The target is a stress-response A/B barrel domain-containing protein from Pleosporomycetidae.

Target sequence: MASPVVRLTLFKIPDPQDIDYLVAKFSTIQTDAVKVPAKPYIFAASTSKLHEEPRNQGYTVVARIIFHSMADMEYYDKECPAHAAIKEAGKGKATEPPLIVSMDANPAEAKRMMAMLKETYGDDGEGGKV

Starting nanobody, numbered sequentially along the chain: QVQLQESGGGLVQAGGSLRLSCAASAANVIFLHAGWYRQAPGKERAAAAAASRSGYTVAADSVKGRFTISRDNAKNTVYLQMNSLKPEDTAVYYCAATVPRPPGRRYWGQGTQVTVSS

Structure prediction before any mutation:
């Protein structure tokens, strides 16, 4: 059974203006991300500035992206031009490489996402022709 | 109900160029991702290129460097510039686009023939 994959990327960006810039660059990633074939492959994306917290260990920004699959997350990492543009925009702004973690969506999220995927890509609504 | 219509196909000599267009029948439709596919005689339909609404593009390895997808969101139109055409590019070319509502629903055009002669 395919499972949606949740990815968190945390950045150590100290400059408030750079924080706001990166958050803005991420704000359209769900619709900017493109692959062949021309289908969306991100269920949801949000990126936020983190509240100050002594236990943050210097992290200041988190991007949370839910992919349709592990393969789509790998494509996002290695080949997606929209993600490549974000990497370029953030170059030199973080004090170290981002922390990246990923996990399967929990059962409730997976159920919602699979229902949304069926509604979206189910053959009932496709106008596909050869 | 949205219809996509391709145009710009035809007969061209090897080494030549063509520009395909794909326009929506309805003015108020927003396309998120748009792409071009092709089906050669005896082959399965394959994706050639795709573009996001904001203009990020990708192309299949077989056409990279020769085909360029673009879009004009104001005209709700998607283009495929095809350069350095080869006989193996002969195919029916289809456009396809996805919409936000329902999320990810995809519409297809009827296709336009491109024939590349040697």
């Amino acid at each position: 059974m395919a499972s949606p994959v949740v990815r968190l990327t945390l950045f150590k960006i100290p400059d408030p203006q750079d924080i706001d810039y990166l958050v803005a660059k991420f704000s359209t990633i769900q619709t900017d991300a493109v692959k062949v074939p021309a289908k969306p492959y991100i269920f949801a994306a949000s990126t936020s500035k983190l509240h100050e917290e002594p236990r943050n260990q210097g992290y200041t920004v988190v991007a949370r992206i839910i992919f349709h699959s592990m393969a789509d997350m790998e494509y996002y990492d290695k080949e997606c031009p929209a993600h490549a543009a974000i990497k370029e925009a953030g170059k030199g702004k973080a004090t170290e490489p981002p922390l990246i973690v990923s996990m399967d969506a929990n059962p409730a999220e997976a159920k919602r996402m699979m229902a949304m995927l069926k509604e979206t890509y189910g053959d009932d609504g496709e106008g596909g022709k050869v | 109900q949205v219809q996509l219509q391709e145009s710009g196909g035809g007969l061209v000599q090897a080494g030549g160029s063509l520009r395909l267009s794909c326009a929506a029948s309805a003015a108020n439709v927003i396309f998120l991702h748009a792409g071009w596919y092709r089906q050669a005689p005896g082959k399965e339909r394959a994706a050639a290129a795709a573009a996001s609404r904001s203009g990020y593009t990708v192309a299949a390895d077989s056409v990279k460097g020769r085909f360029t997808i673009s879009r004009d969101n104001a005209k709700n139109t998607v283009y495929l510039q095809m350069n350095s055409l080869k006989p193996e590019d002969t195919a029916v070319y289809y456009c396809a686009a996805t919409v936000p509502r329902p999320p990810g629903r995809r519409y297809w055009g009827q296709g336009t023939q491109v024939t590349v002669s040697s």

Every structure and binding effect here comes from a prediction model, so treat each as a plausible estimate and not a measurement.

## Step 1: P102G

What does P102G do in the binder's CDR3 loop? It scores about level with the starting design, which remains the running best. Neither the rigid proline nor the flexible glycine keeps a steady contact with the target, so there is probably little at stake here.

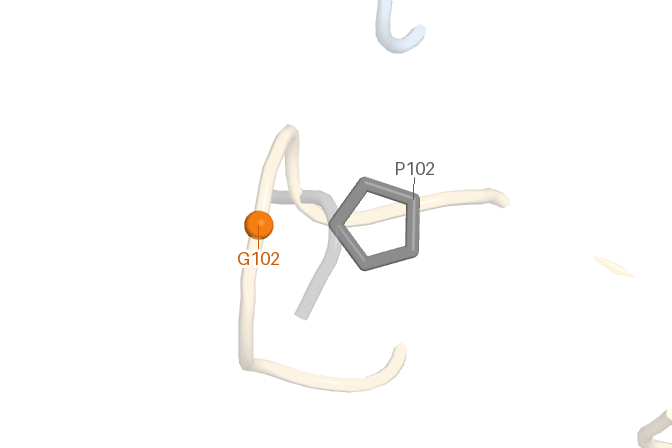
P102G, with no target residue near enough to draw; close-ups show old side chains in gray, new ones in orange and target residues in blue. Throughout, dashed lines are the polar contacts of just the one model drawn; the discussion ignores those that don't recur across predictions.

## Step 2: S52D + P103L

How does S52D in CDR2 fare with P103L in CDR3? The pair is a large predicted loss. In the starting design, S52 rests against the target's D32 and V34 and hydrogen-bonds to the D32 backbone, while the backbone of P103 bonds to target T120. The variant cannot be placed reliably. An aspartate beside the acidic D32 may be repelled, though either mutation could be responsible.

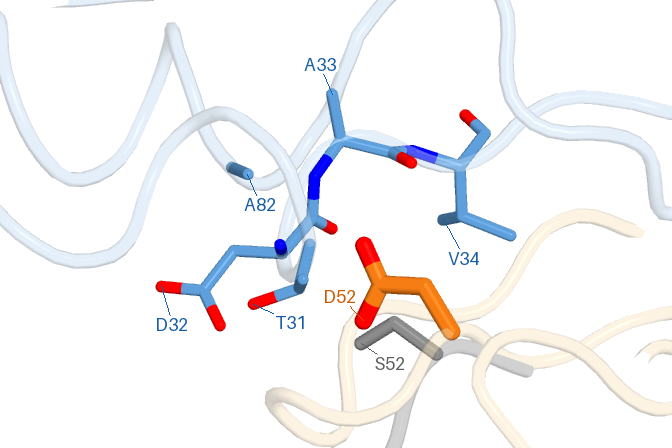
S52D, overlaid on the earlier pose, with target T31, D32, A33 and V34.

## Step 3: G104Y + R106Q

What happens when CDR3 takes G104Y + R106Q? The design is predicted to bind better and becomes the running best.

G104 only grazes the target's T120 and Y121, whereas Y104 lies against target P40 and makes a backbone hydrogen bond to Y121. Neutral Q106 removes a positive charge that sits close to target K39. Elsewhere, binder L32 gains contact with target T31, and binder T98 bonds to the backbone of target A38. Added packing and reduced repulsion could both help, but this step cannot separate them.

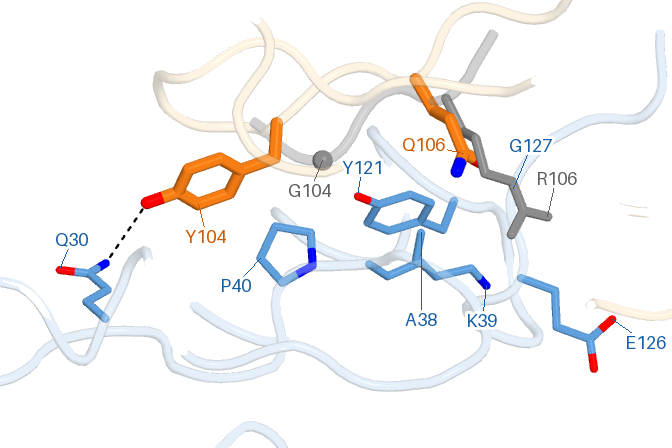
G104Y + R106Q, with target A38, K39, P40 and Y121.

## Step 4: G35V + A50H

Does G35V in CDR1 with A50H in CDR2 help? No, it scores far below the running best, and the model cannot settle on a binding arrangement. Binder A50 sits against target A38, which G35 also brushes. Both replacements are bulkier, so crowding around A38 is a reasonable guess.

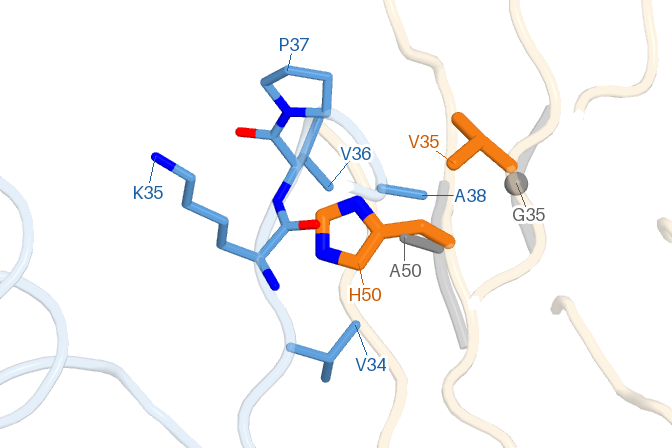
G35V + A50H, overlaid on the earlier pose, with target V34 through A38.

## Step 5: Y56M + P103T

What about Y56M in CDR2 together with P103T? This variant is predicted to bind much worse, and its placement is uncertain. Y56 spreads across the target's D32, P81, A82 and A85, a surface that flexible methionine may cover less well than a flat ring. Replacing P103 could also disturb its backbone bond to target T120.

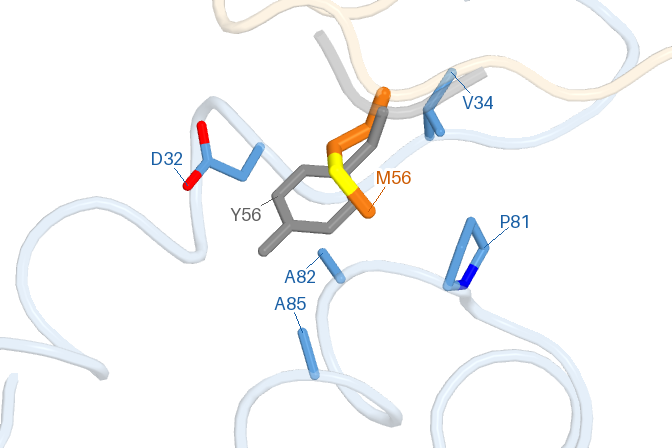
Y56M, with target D32, P81, A82 and A85.

## Step 6: S52K

How does the binder respond to S52K alone? The result is a large predicted loss. Serine fits closely against the target's D32 and V34, and with lysine no dependable complex emerges. A positive charge might seem a natural partner for D32, but the site probably lacks room for so long a side chain.

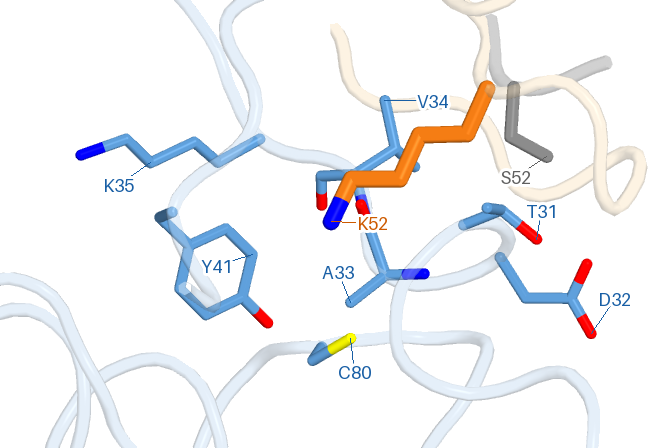
S52K, overlaid on the earlier pose, with target D32, V34 and K35.

## Step 7: G35S + S52K

Does pairing S52K with G35S change the picture? It does not: the pair scores far below the running best, again without a trustworthy placement. G35S adds a small polar group where glycine skims target A38, and this does not make up for the lysine introduced beside target D32 and V34.

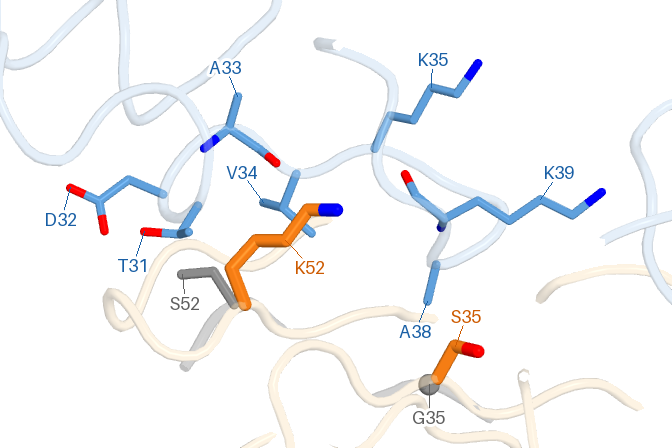
G35S + S52K, overlaid on the earlier pose, with target D32, V34 and A38.

## Step 8: G35S + S52P

And if G35S comes with S52P? That too is predicted to bind much worse, leaving the new contacts unclear. Proline is compact, but it has no hydroxyl to offer target D32 and may bend CDR2. Since G35S near target A38 is also present, the loss cannot be pinned on proline alone.

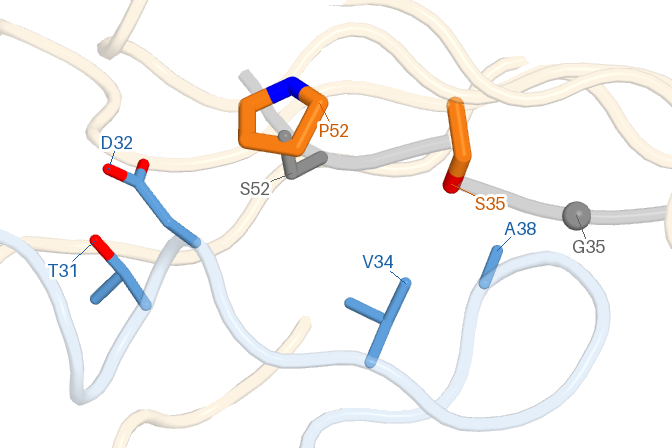
G35S + S52P, with target T31, D32, V34 and A38.

## Step 9: S54G + P103R

What comes of S54G in CDR2 plus P103R in CDR3? They bring a predicted gain, and both are carried forward.

R103 trades proline's backbone bond to target T120 for a salt bridge with target E119. G54 gives up serine's hydrogen bond to target D32, while binder S52 regains its bond to the D32 backbone. Binder Y104 gains packing against target T120. In CDR1, L32 loses contact with target T31, and H33 swaps its T31 hydrogen bond for packing and loses target A38. The salt bridge is a tempting explanation, but a more pliable CDR2 could matter as much.

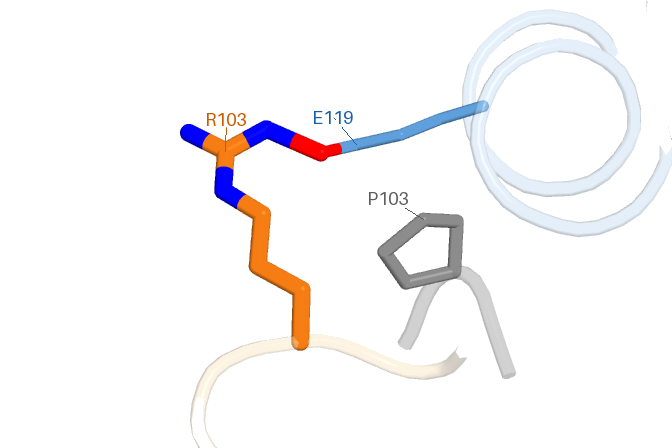
P103R and target E119, with the old binder overlaid on the new pose.

## Step 10: A59N + Y104K

Where does A59N + Y104K land? About even with the running best, so neither mutation is kept. Position 59 in CDR2 hardly reaches target V36 with either side chain. K104 still leans on target T120, though without the backbone bond that Y104 makes there. Lysine's long hydrocarbon stem may stand in for the ring.

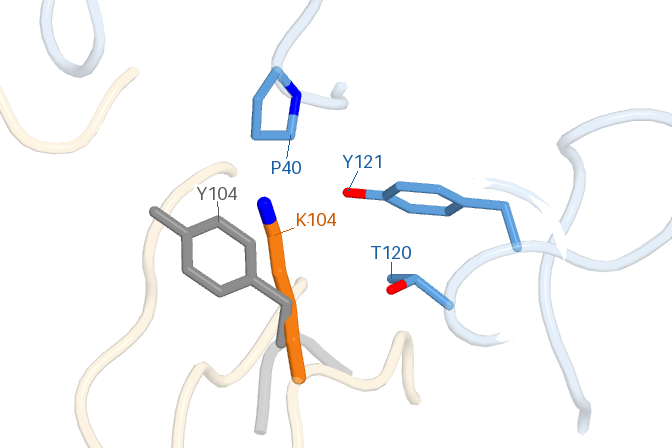
Y104K, with target P40, T120 and Y121.

## Step 11: H33I

What is the effect of H33I in CDR1? It scores above the running best and takes its place.

Histidine touches the target's T31, V34, K39 and P40 and hydrogen-bonds to the A33 backbone. Isoleucine gives up that bond and nestles among V34, A38, K39 and P40. This largely nonpolar patch seems to suit a branched hydrocarbon better than a polar ring. Other contacts appear too: binder L32 meets target P40, binder Y37 presses against target A38, and binder R53 forms a backbone-to-backbone hydrogen bond with target T31.

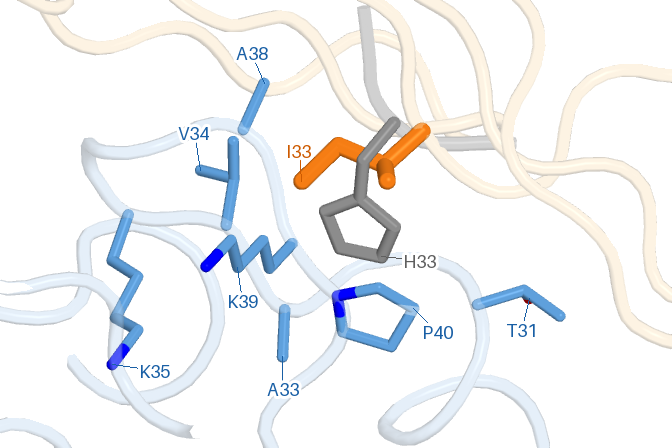
H33I, with target A33, V34, A38, K39 and P40.

## Step 12: Y56N + Q106M

How does Y56N + Q106M compare? It is a large predicted loss, with no clear binding geometry. Small, polar asparagine probably cannot match tyrosine's coverage of the target's D32, P81, A82 and A85. Binder Q106 now rests against target Y121, so replacing it may also cost something.

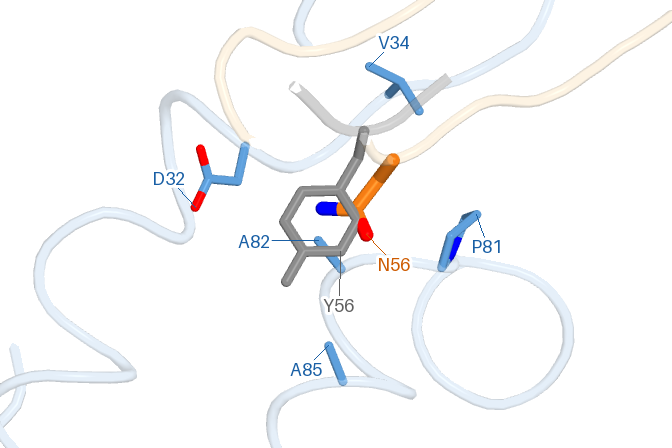
Y56N, with target D32, P81, A82 and A85.

## Step 13: Y56W

What does a different aromatic ring, Y56W, do? The design is predicted to bind much worse, and the model is unsure where it sits. This time position 56 alone is responsible. Being aromatic is evidently not enough, and tryptophan's larger ring system may not fit between target D32 and the helix carrying P81, A82 and A85.

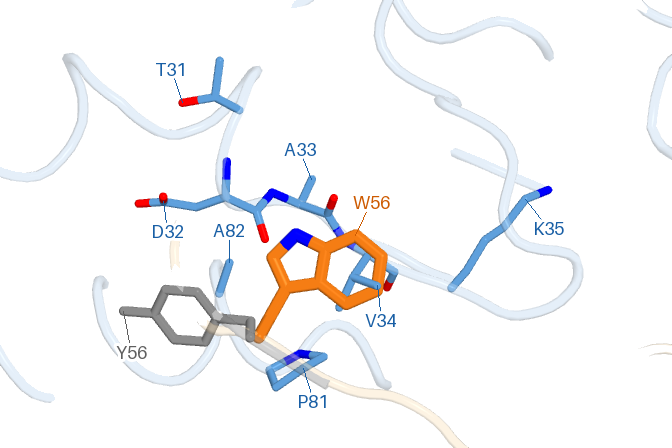
Y56W, overlaid on the earlier pose, with target D32, V34, P81 and A82.

## Step 14: Y56L + Y104P

What if two tyrosines change at once, in Y56L + Y104P? The variant scores far below the running best and has no reliable placement. Leucine is nonpolar but lacks the flat face that Y56 offers target P81 and its neighbours. Proline removes the ring lying on target M116 and T120 and constrains CDR3. Either could explain the drop.

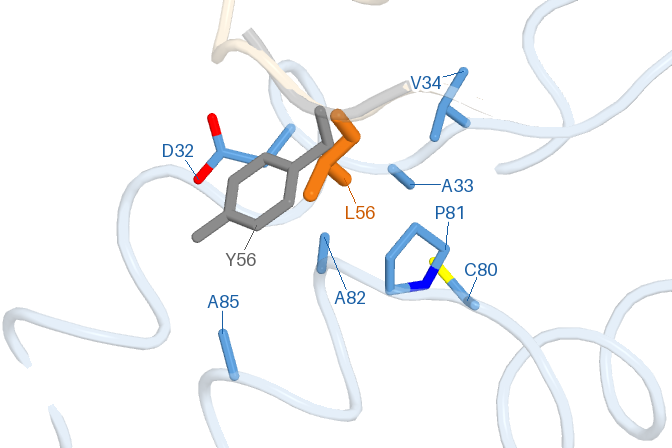
Y56L, overlaid on the earlier pose, with target D32, P81, A82 and A85.

## Step 15: Y56D

How does Y56D fare by itself? It brings a large predicted loss, and its contacts cannot be read with confidence. Aspartate removes the ring that covers the target's P81, A82 and A85, and it would put a negative charge near target D32. Lost packing and repulsion may both contribute.

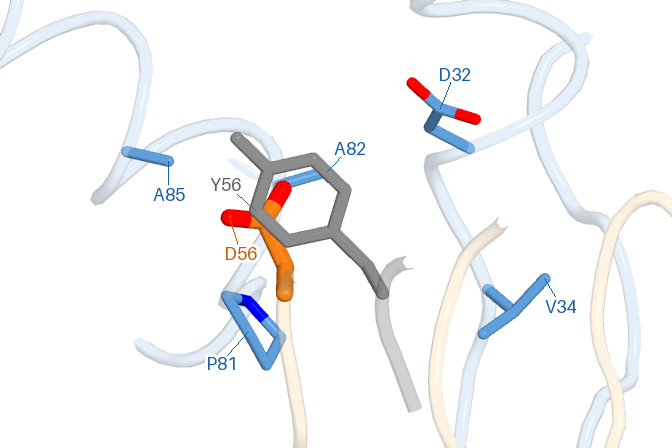
Y56D, with target D32, P81, A82 and A85.

## Step 16: L32V + Y104H

What follows from L32V in CDR1 with Y104H in CDR3? The pair is predicted to bind worse, though by less than the changes at 56. L32 lies against the target's T31 and P40, which the shorter valine scarcely reaches. H104 keeps contact with target T120 but loses M116. Thinner packing at either site could account for the result.

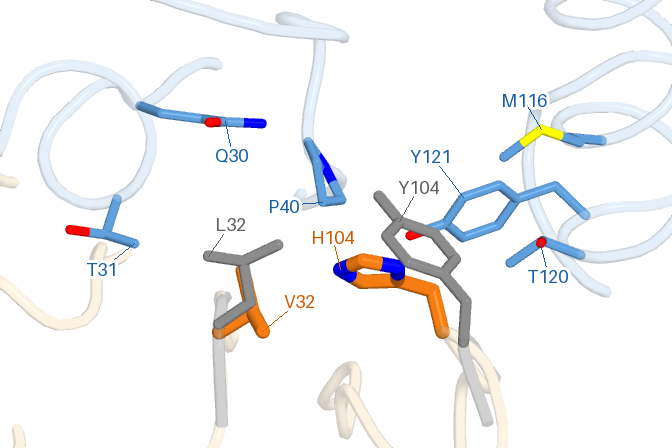
L32V + Y104H, with target T31, P40, M116 and T120.

## Step 17: G54K

Does G54K in CDR2 make a difference? Yes, it scores far below the running best. G54 now makes a backbone-to-backbone hydrogen bond with target T31. Lysine touches target D32 instead, and the binder also loses the bond from R53 to T31, along with packing from S52 to target V34 and from L32 to target P40. A long side chain probably keeps this turn from approaching as closely as glycine allows.

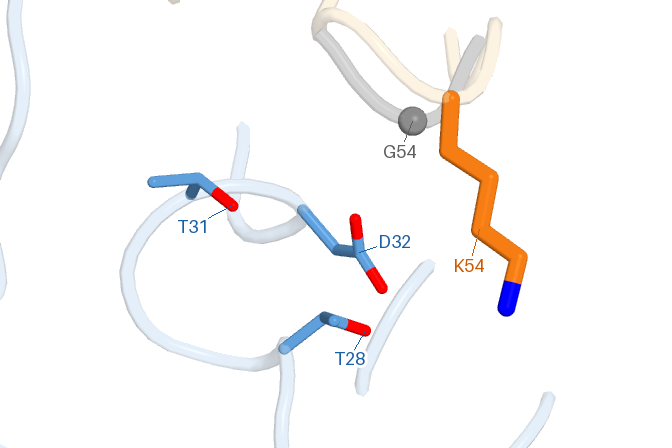
G54K, with target T28, T31 and D32.

## Step 18: Y56R

What does a positive charge do in Y56R? It gives a large predicted loss, with no convincing arrangement on the target. Arginine could in principle pair with target D32, but that apparently cannot replace tyrosine's fit against the nonpolar P81, A82 and A85 nearby.

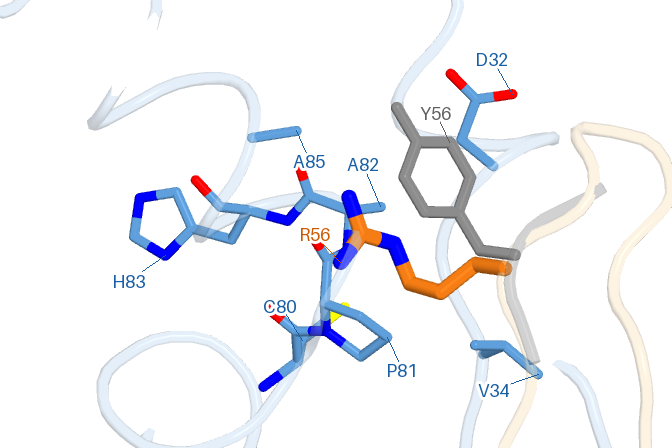
Y56R, overlaid on the earlier pose, with target D32, P81, A82 and A85.

## What this target wants

The best design comes from step 11. It carries H33I + S54G + P103R + G104Y + R106Q, has a confidently modelled interface and is predicted to bind much better than the start.

Final sequence: QVQLQESGGGLVQAGGSLRLSCAASAANVIFLIAGWYRQAPGKERAAAAAASRGGYTVAADSVKGRFTISRDNAKNTVYLQMNSLKPEDTAVYYCAATVPRPRYRQYWGQGTQVTVSS

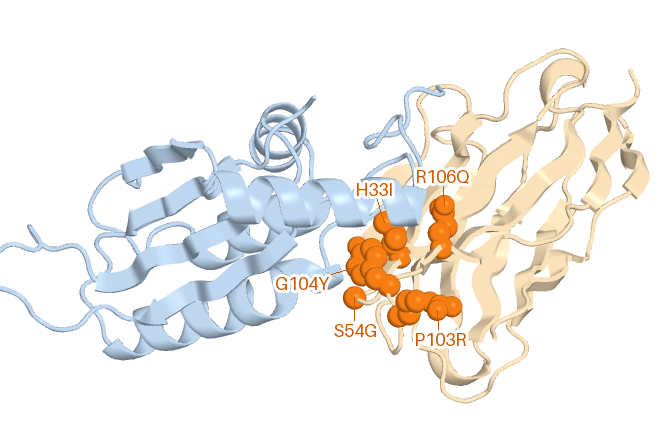
The final complex, with the target in pale blue, the binder in pale orange and side chains that differ from the start as orange spheres.

In CDR2, the predictions favor tyrosine at 56, spanning target D32 and the helix at P81, A82 and A85. Tryptophan, aspartate and arginine each bring large predicted losses alone, as do methionine, asparagine and leucine alongside other mutations. Small residues are favored nearby, with S52 and G54 bonding to the target backbone at D32 and T31 respectively.

Along the target's loop from V34 to P40, the predictions favor nonpolar packing. Binder I33 is the one gain traced to a single mutation, and L32, Y37, A47, A50, V58 and T98 supply further contacts.

In CDR3, the favored design sets Y104 against target M116 and T120, and neutral Q106 against target Y121, although a variant with K104 scores similarly. R103 arrives as half of a pair, and its salt bridge is not among the final contacts, so its value is less certain.

The predictions argue against replacing binder Y56 or putting lysine at 52 or 54, however inviting target D32 looks as a charge partner. On the weaker evidence of paired mutations, they also discourage adding bulk at binder positions 35 and 50, trimming 32 and 104 together, and keeping a positive charge at 106 beside target K39.